# Editing a minibinder against hydrophobin

The target is a hydrophobin from Agaricineae.

Target sequence: MLKLTLSLALAVLAAQTVSSQTIPVGGLCAGIAGPVSGHCASGSTCCSVGPDRSLCAAVTICPSQFIPVGGTCSGIAGPSPFPCFPGTVCCNLGPDHSVCKAKC

Starting binder sequence: GPEQSAEEKRAVLRGDYGLDPEAVARWSAEQFVRELRARGHSPAEIRYVYEIKSELRRALGLDSSPEAAARLREEDERFERILAEEAA

This is the structural model for those sequences.
């Protein structure tokens, strides 16, 4: 009886602790089965990147699309109106040539 | 076009990561994570390279059927589970 009571209490506490997990930018926040346990890191929002796939993005409002990884985020025509794919940043590679990469 | 985009992704794998694009395309989620971790890459870099692998397959049209697209979604979730379990 005492073992079972302690196990139930631990399970409830563990579930509550896991529910407060923070998902890093670029991490999966929703999949086929819906939202993943936890929430996106402060300053990021859970945004769709395709069917049944949402990632935490460093944006306030989810865009209609993201620049793919390795895509041009700034060029001769200036910066793109779309943000880089979640978990990537716009890195300058040369004059009028910036692309979305994991790190600069 | 799609073939030019795929070649750019191959160049990134070879040049920036020293990886064979043919091998990366064939790796399972488990092998992919194992190989990138063995090379000392961070979780953020592993996610970036995984997206390159996925875009290469998509640019080559390998996920065009509903069945192939469903397998891709399952693979993406398996990848995230493996990556998150090691980080937890």
């Amino acid at each position: 009886m005492l073992k079972l009571t302690l196990s139930l209490a631990l399970a409830v506490l563990a579930a509550q602790t896991v529910s407060s997990q923070t998902i890093p930018v670029g991490g999966l926040c929703a999949g086929i089965a819906g939202p993943v346990s936890g929430h996106c890191a402060s300053g990021s929002t859970c945004c769709s990147v395709g069917p049944d796939r949402s990632l935490c993005a460093a944006v306030t409002i989810c865009p209609s699309q993201f620049i793919p990884v390795g895509g041009t985020c700034s060029g001769i025509a200036g910066p793109s109106p779309f943000p880089c794919f979640p978990g990537t940043v716009c890195c300058n590679l040369g004059p009028d040539h910036s692309v979305c990469k994991a790190k600069c | 076009g799609p073939e030019q985009s795929a070649e750019e992704k191959r160049a990134v794998l070879r040049g920036d990561y020293g990886l064979d694009p043919e091998a990366v395309a064939r790796w399972s989620a488990e092998q992919f994570v194992r190989e990138l971790r063995a090379r000392g890459h961070s979780p953020a870099e592993i996610r970036y390279v995984y997206e390159i692998k996925s875009e290469l397959r998509r640019a080559l049209g390998l996920d065009s059927s509903p069945e192939a697209a469903a397998r891709l979604r399952e693979e993406d979730e398996r990848f995230e589970r493996i990556l998150a379990e090691e980080a937890a």

All structures and outcomes here are computed rather than measured, with each effect reflecting how a modelled interface scores.

## 1. Q4L + E80F

The binder's Q4, in helix 1, has no lasting contact with the target, while E80, in helix 5, rests against target loop residue L28. What happens when both become hydrophobic?

Result: The mutant scores below the starting design, which remains the current lead. It has no reliable predicted placement, so contacts cannot show which edit is responsible.

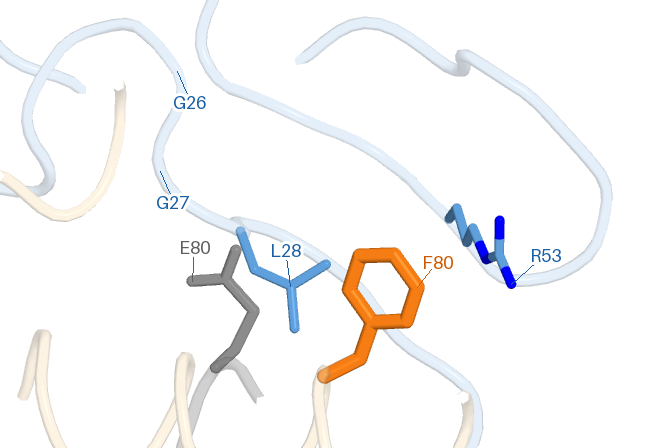
E80F near target G26, G27, L28 and R53, with the old side chain gray, the new one orange and target residues blue. In every panel, a dashed line is a polar contact in that particular model; only those that persist from model to model count as bonds in the text.

## 2. E45D + R47S

In binder helix 4, E45 grazes target A102 and K103. R47 lies against target G26 and G27 and hydrogen-bonds to the G26 backbone. How do shorter side chains fare?

Result: A weaker binder is expected, and its position on the target is uncertain. Serine probably cannot reach the glycine loop as arginine does, though the shorter acid may also matter.

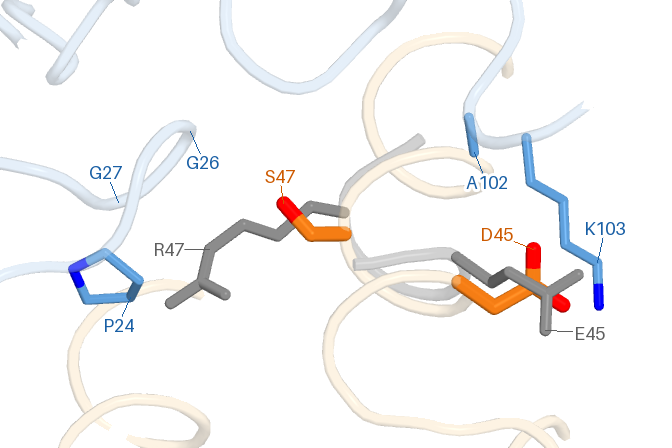
R47S and E45D overlaid on the earlier pose, with target G26, G27, A102 and K103.

## 3. E45F + E51L

Binder E51, in helix 4, forms a salt bridge with target strand residue R53 and leans on target loop residues V69 and F85. Binder E45 skims the target's C-terminal end. What if both acids become nonpolar?

Result: This pair scores below the current lead, with no dependable docking. Leucine could suit V69 and F85 but cannot pair with R53, which may be part of the cost.

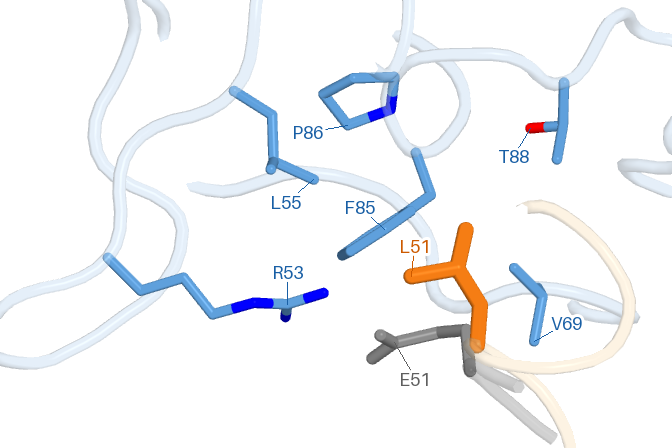
E51L overlaid on the earlier pose, with target R53, L55, V69 and F85.

## 4. E55L + E77F

E55, in binder helix 4, brushes target P68 and V69. E77, in helix 5, sits against target G31 and I32 and hydrogen-bonds to the I32 backbone. Do hydrophobic replacements suit these loops?

Result: The mutant is expected to be a weaker binder, and its modelled placement is unreliable. One plausible reason is that a phenylalanine side chain cannot keep the hydrogen bond to I32.

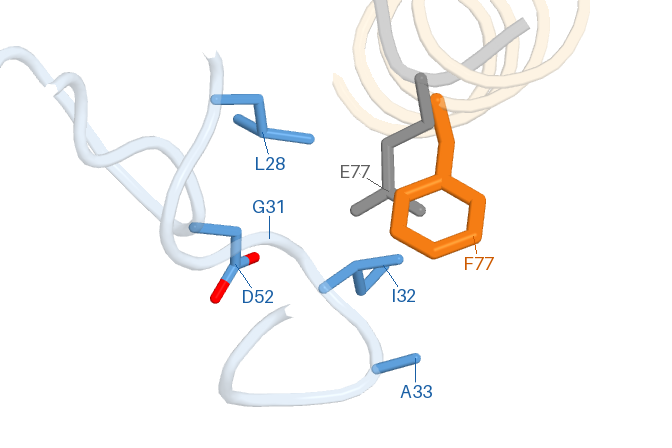
E77F beside target L28, G31, I32 and A33.

## 5. E51F + E55W

Binder E51 and E55 lie one helical turn apart, both near target V69, and E51 also meets target R53 and F85. What do two aromatic rings do here?

Result: The design scores below the current lead and finds no clear binding position. The rings may crowd this surface, and neither offers R53 a negative charge.

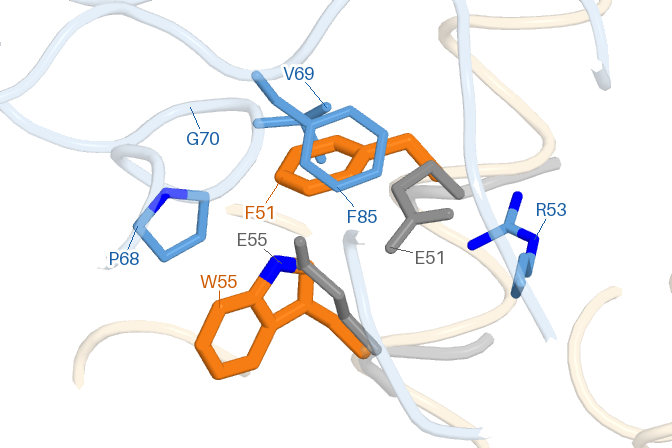
E51F and E55W overlaid on the earlier pose, with target R53, P68, V69 and F85.

## 6. Y50R + E51A

Y50, in binder helix 4, makes no consistent target contact, while its neighbor E51 pairs with target R53. What follows from adding a positive charge and removing a negative one?

Result: Weaker binding is predicted, without a trustworthy pose. Alanine gives up the salt bridge, and the new arginine might make the helix still less welcoming to R53.

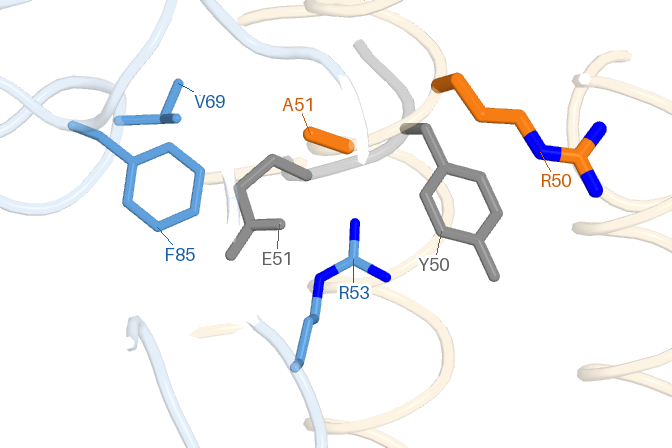
E51A and Y50R with target R53, V69 and F85.

## 7. E51P + S64L

Binder E51 touches target R53, V69 and F85, whereas S64 sits in a binder loop with no regular target partner. How does the design respond to proline and leucine?

Result: It scores below the current lead, and the complex is poorly defined. Proline removes the charge and lacks the backbone NH that helices rely on, so it may also distort helix 4.

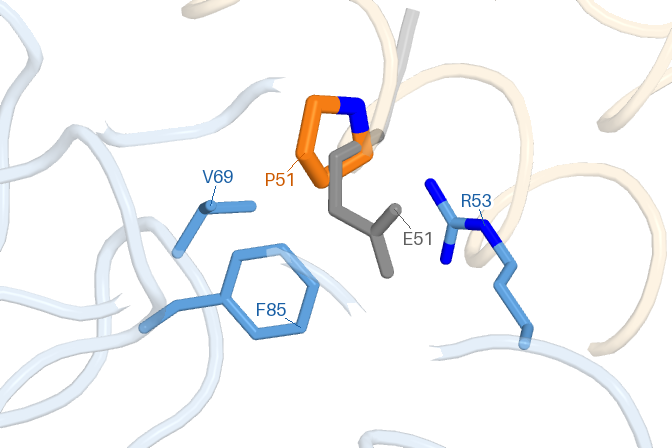
E51P overlaid on the earlier pose, with target R53, V69 and F85.

## 8. Y48R + E55Q

Y48, in binder helix 4, nestles among target V69, T88, K101 and A102, while E55 lightly touches target P68 and V69. What if the ring becomes arginine and the acid an amide?

Result: This mutant is expected to be a weaker binder, with no settled placement. Arginine may fill the ring's space poorly and bring a like charge close to K101, although its effect is not isolated.

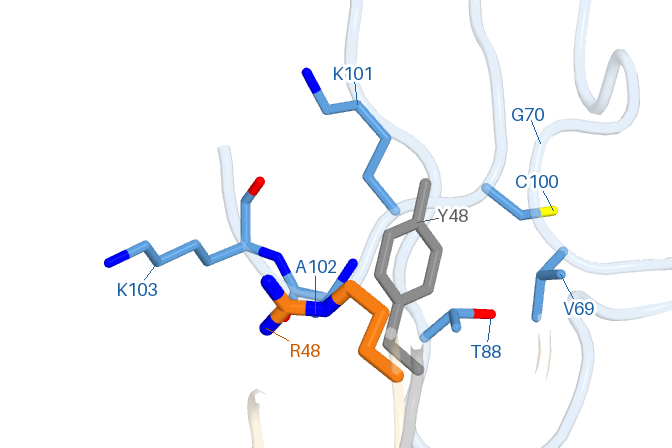
Y48R overlaid on the earlier pose, with target V69, T88, K101 and A102.

## 9. Y48H + D76P

Binder Y48 covers the patch around target T88. D76, in helix 5, lies against target R53 and forms a salt bridge with it. How do a smaller ring and a proline compare?

Result: Together they score below the current lead, leaving the pose uncertain. Reduced ring contact, a lost salt bridge or a bent helix could each contribute.

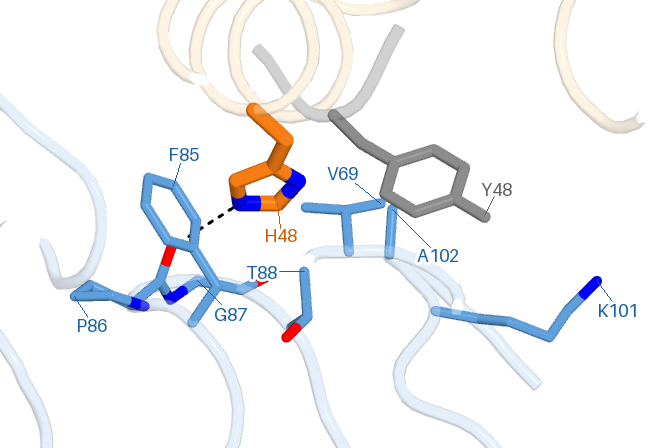
Y48H among target V69, F85, T88, K101 and A102.

## 10. Y48F + E51A

Binder Y48 and E51 both contact target V69, and E51 also reaches target R53 and F85. What is the effect of removing the tyrosine's hydroxyl and trimming the acid to alanine?

Result: The prediction is for a weaker binder that cannot be placed reliably. Every mutant so far that replaces E51 has lost ground, which suggests the acid matters, but the hydroxyl may matter too.

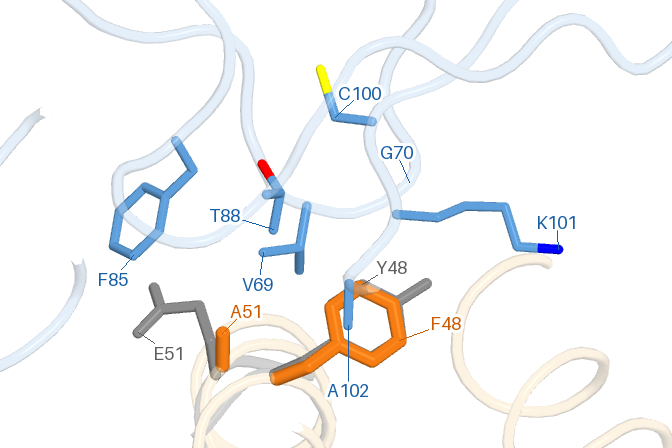
Y48F and E51A overlaid on the earlier pose, with target V69, F85, T88 and K101.

## 11. D16N + D76P

D16, in binder helix 1, just reaches target K101, and binder D76 pairs with target R53. What happens when both lose their charge?

Result: The mutant scores below the current lead, with no convincing docking. D76P appears in a second setback, making the lost salt bridge or helix strain a reasonable suspect.

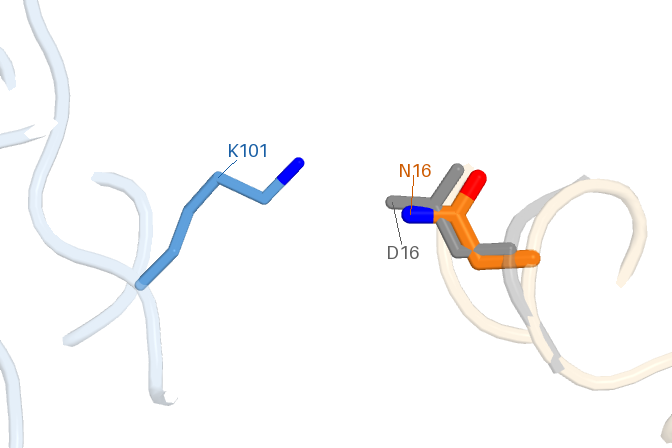
D16N overlaid on the earlier pose, with target K101.

## 12. A44L + E55Q

In binder helix 4, A44 makes faint contact with target A102, as E55 does with target P68 and V69. How do a larger side chain and a neutral amide fare at these margins?

Result: A weaker binder is expected, and no firm pose emerges. Such light original contacts do not explain the decline.

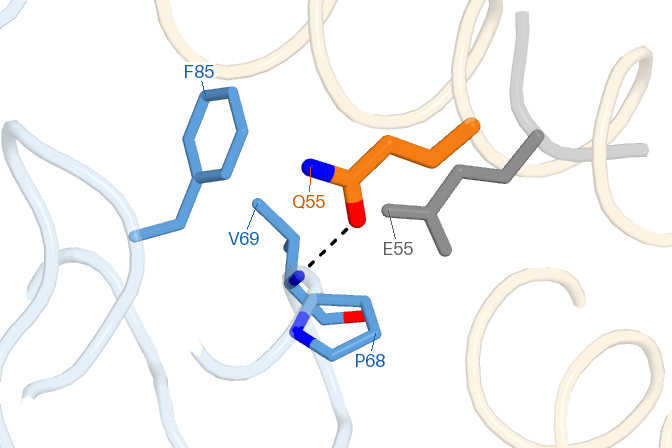
E55Q near target P68, V69 and F85.

## 13. K53Q + E80F

The binder's K53, in helix 4, has no stable target contact, and its E80 rests on target L28. What does phenylalanine at 80 do alongside glutamine at 53?

Result: This mutant scores far above the current lead and replaces it, so both edits carry forward. F80 lies against target G27, L28 and strand residue L55, while binder Q53 has no regular partner. Binder I52 gains contact with target V69, and E77 gains a hydrogen bond to the target's A33 backbone. Binder R47 loses its close fit against target G27, as does E77 against target I32.

The ring plausibly covers the two leucines better than an acid can. Yet E80F lost ground when paired with Q4L, so the accompanying edit matters. Removing the lysine's charge might ease the approach to target R53, but the contacts do not settle this.

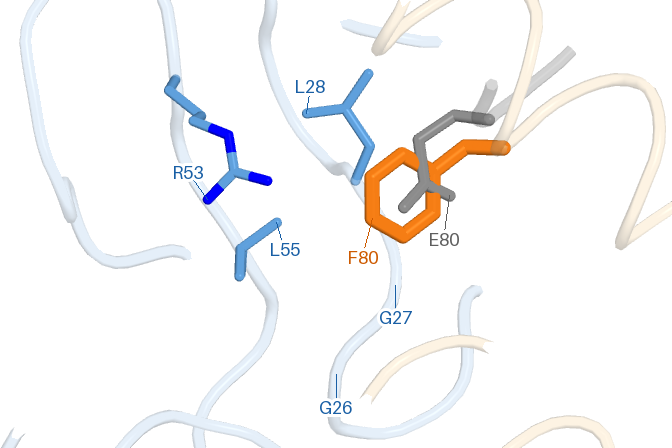
E80F with target G27, L28, R53 and L55.

## 14. E51M + E77L

Binder E51 still pairs with target R53. E77 now touches target L28 and G31 and hydrogen-bonds to the backbone of I32 and A33. Can nonpolar side chains of similar size stand in?

Result: The mutant is expected to be a much weaker binder than the current lead, and its placement is unclear. Neither side chain can reproduce those polar interactions, which probably outweighs any hydrophobic gain.

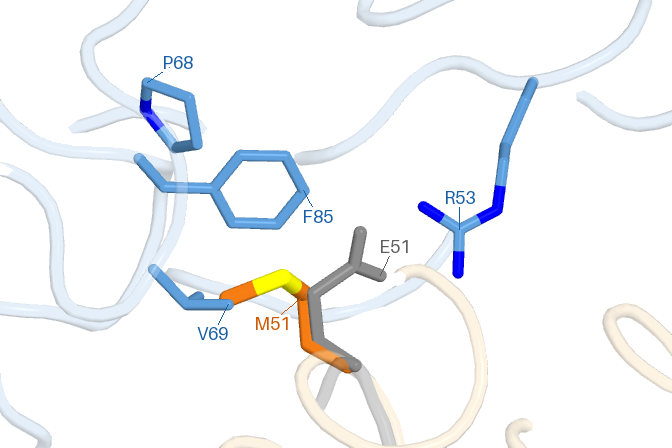
E51M overlaid on the earlier pose, with target R53, P68, V69 and F85.

## 15. R47E + R73E

Binder R47 rests on target G26. R73, in helix 5, touches target I32, D52 and R53, placing two positive charges close together. What does reversing both binder charges do?

Result: The design scores far below the current lead, without a dependable pose. Any relief near R53 may be outweighed by repulsion from D52 or by lost contact with the glycine loop.

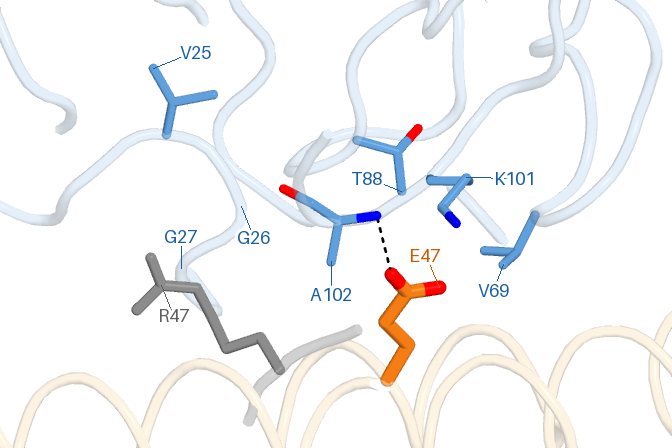
R47E with target V25, G26, G27, V69 and K101.

## 16. E51W + F80H

Binder E51 meets target R53, V69 and F85, while F80 covers target G27, L28 and L55. How do a bulky ring at 51 and a more polar one at 80 perform?

Result: Much weaker binding is predicted, and the binder has no well-defined position. Tryptophan forfeits the salt bridge, and histidine is probably a poorer match for the leucines.

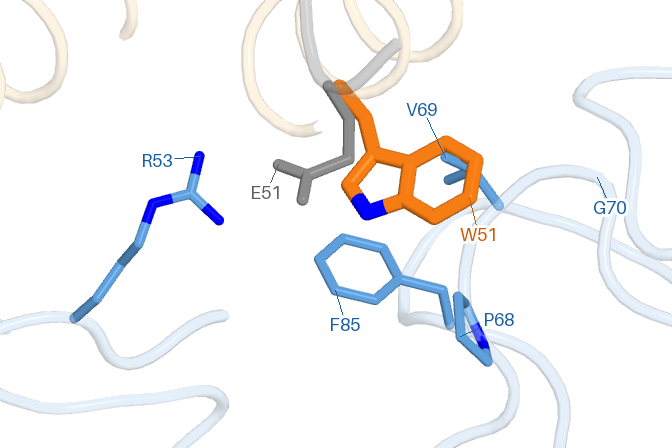
E51W overlaid on the earlier pose, with target R53, P68, V69 and F85.

## 17. R73Q + D76E

Binder R73 lies by target I32, D52 and the like-charged R53, which forms a salt bridge with binder D76. What if position 73 becomes neutral and the acid grows by one carbon?

Result: The mutant scores far below the current lead. The pose shifts, with Q73 touching target G31 and A33 and hydrogen-bonding to the backbone from G31 through G34. E76 keeps the salt bridge but no longer lies snugly against R53, and binder E77 loses its bond to A33. The shifted fit may be poorer overall despite the new hydrogen bonds, though the contacts do not explain so large a drop.

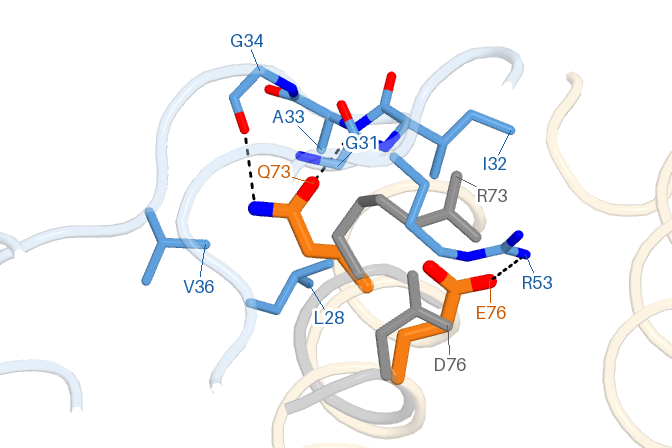
R73Q and D76E with target G31, I32, A33, G34 and R53, the old binder overlaid on the new pose.

## 18. E51P + F80E

Binder E51 pairs with target R53, and F80 sits over target G27, L28 and L55. What happens with proline at 51 and the original glutamate back at 80?

Result: A far weaker binder is expected, with no credible docking. The likely costs are the missing salt bridge, a disturbed helix 4 and the loss of hydrophobic cover for the leucines.

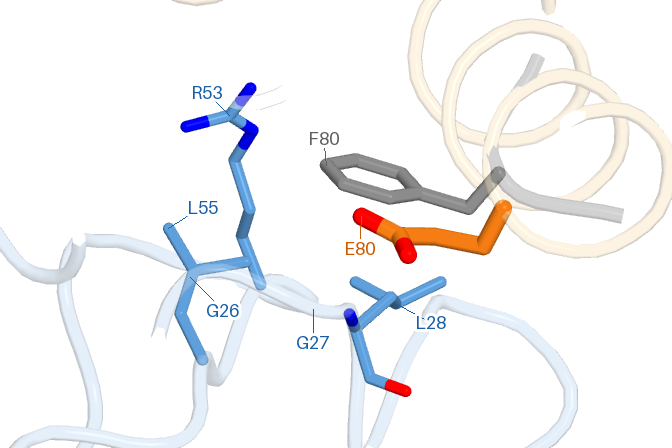
F80E overlaid on the earlier pose, with target G27, L28, R53 and L55.

## 19. Y50F + A84R

Binder Y50 now grazes target R53, while A84, in helix 5, has no persistent target contact. What comes of removing the hydroxyl and adding a long, charged side chain?

Result: The mutant scores above the current lead, and both edits are kept. R84 hydrogen-bonds to the backbone of target loop residue S37, while F50 has no lasting contact. Binder E77 settles against target I32 again but loses its bond to A33, and R73 loses contact with target D52. Arginine's reach plausibly extends the interface, although the two edits are not tested separately.

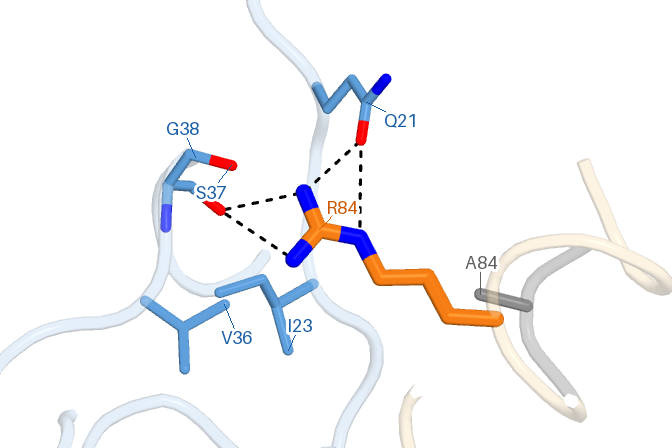
A84R near target Q21, I23, V36, S37 and G38.

## What this target wants from a binder

The best design carries Y50F + K53Q + E80F + A84R. Its interface is confidently predicted, and it is expected to be a much stronger binder than the starting design.

Final binder sequence: GPEQSAEEKRAVLRGDYGLDPEAVARWSAEQFVRELRARGHSPAEIRYVFEIQSELRRALGLDSSPEAAARLREEDERFFRILREEAA

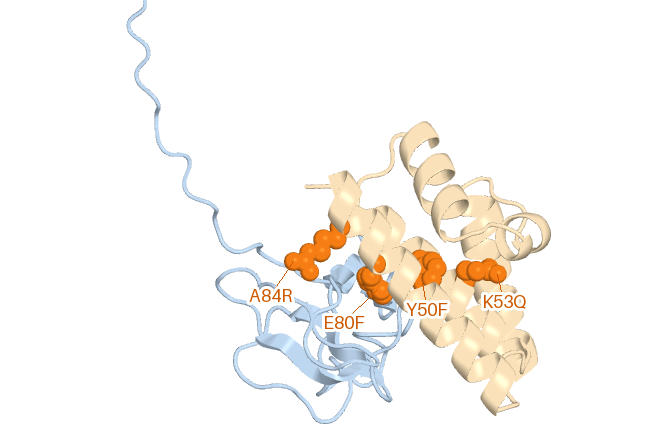
The whole final complex, with the target pale blue, the binder pale orange and side chains that differ from the start as orange spheres.

The predictions favor an interface carried by binder helices 4 and 5, though each position's role is inferred from paired edits. On helix 4, they favor tyrosine at 48 against target V69, T88, K101 and A102, and glutamate at 51 paired with target R53. In support, binder I52 touches target V69, E45 forms a salt bridge with target K103, and R47 hydrogen-bonds to the target's V25 backbone.

On helix 5, they favor aspartate at 76 as another partner for target R53, and glutamate at 77 for the target's I32 backbone. A hydrophobic ring at 80 over target L28 and L55 is favored together with K53Q, and a long hydrogen-bond donor at 84 reaching target S37 together with Y50F.

The predictions disfavor prolines in these helices, nonpolar replacements for the acids at 51 and 77, and the tested pairs that replace binder R47 or Y48. Extra hydrogen bonds need not help when the pose shifts. The favored designs keep the charged and backbone contacts at the center and add suitable contacts around them.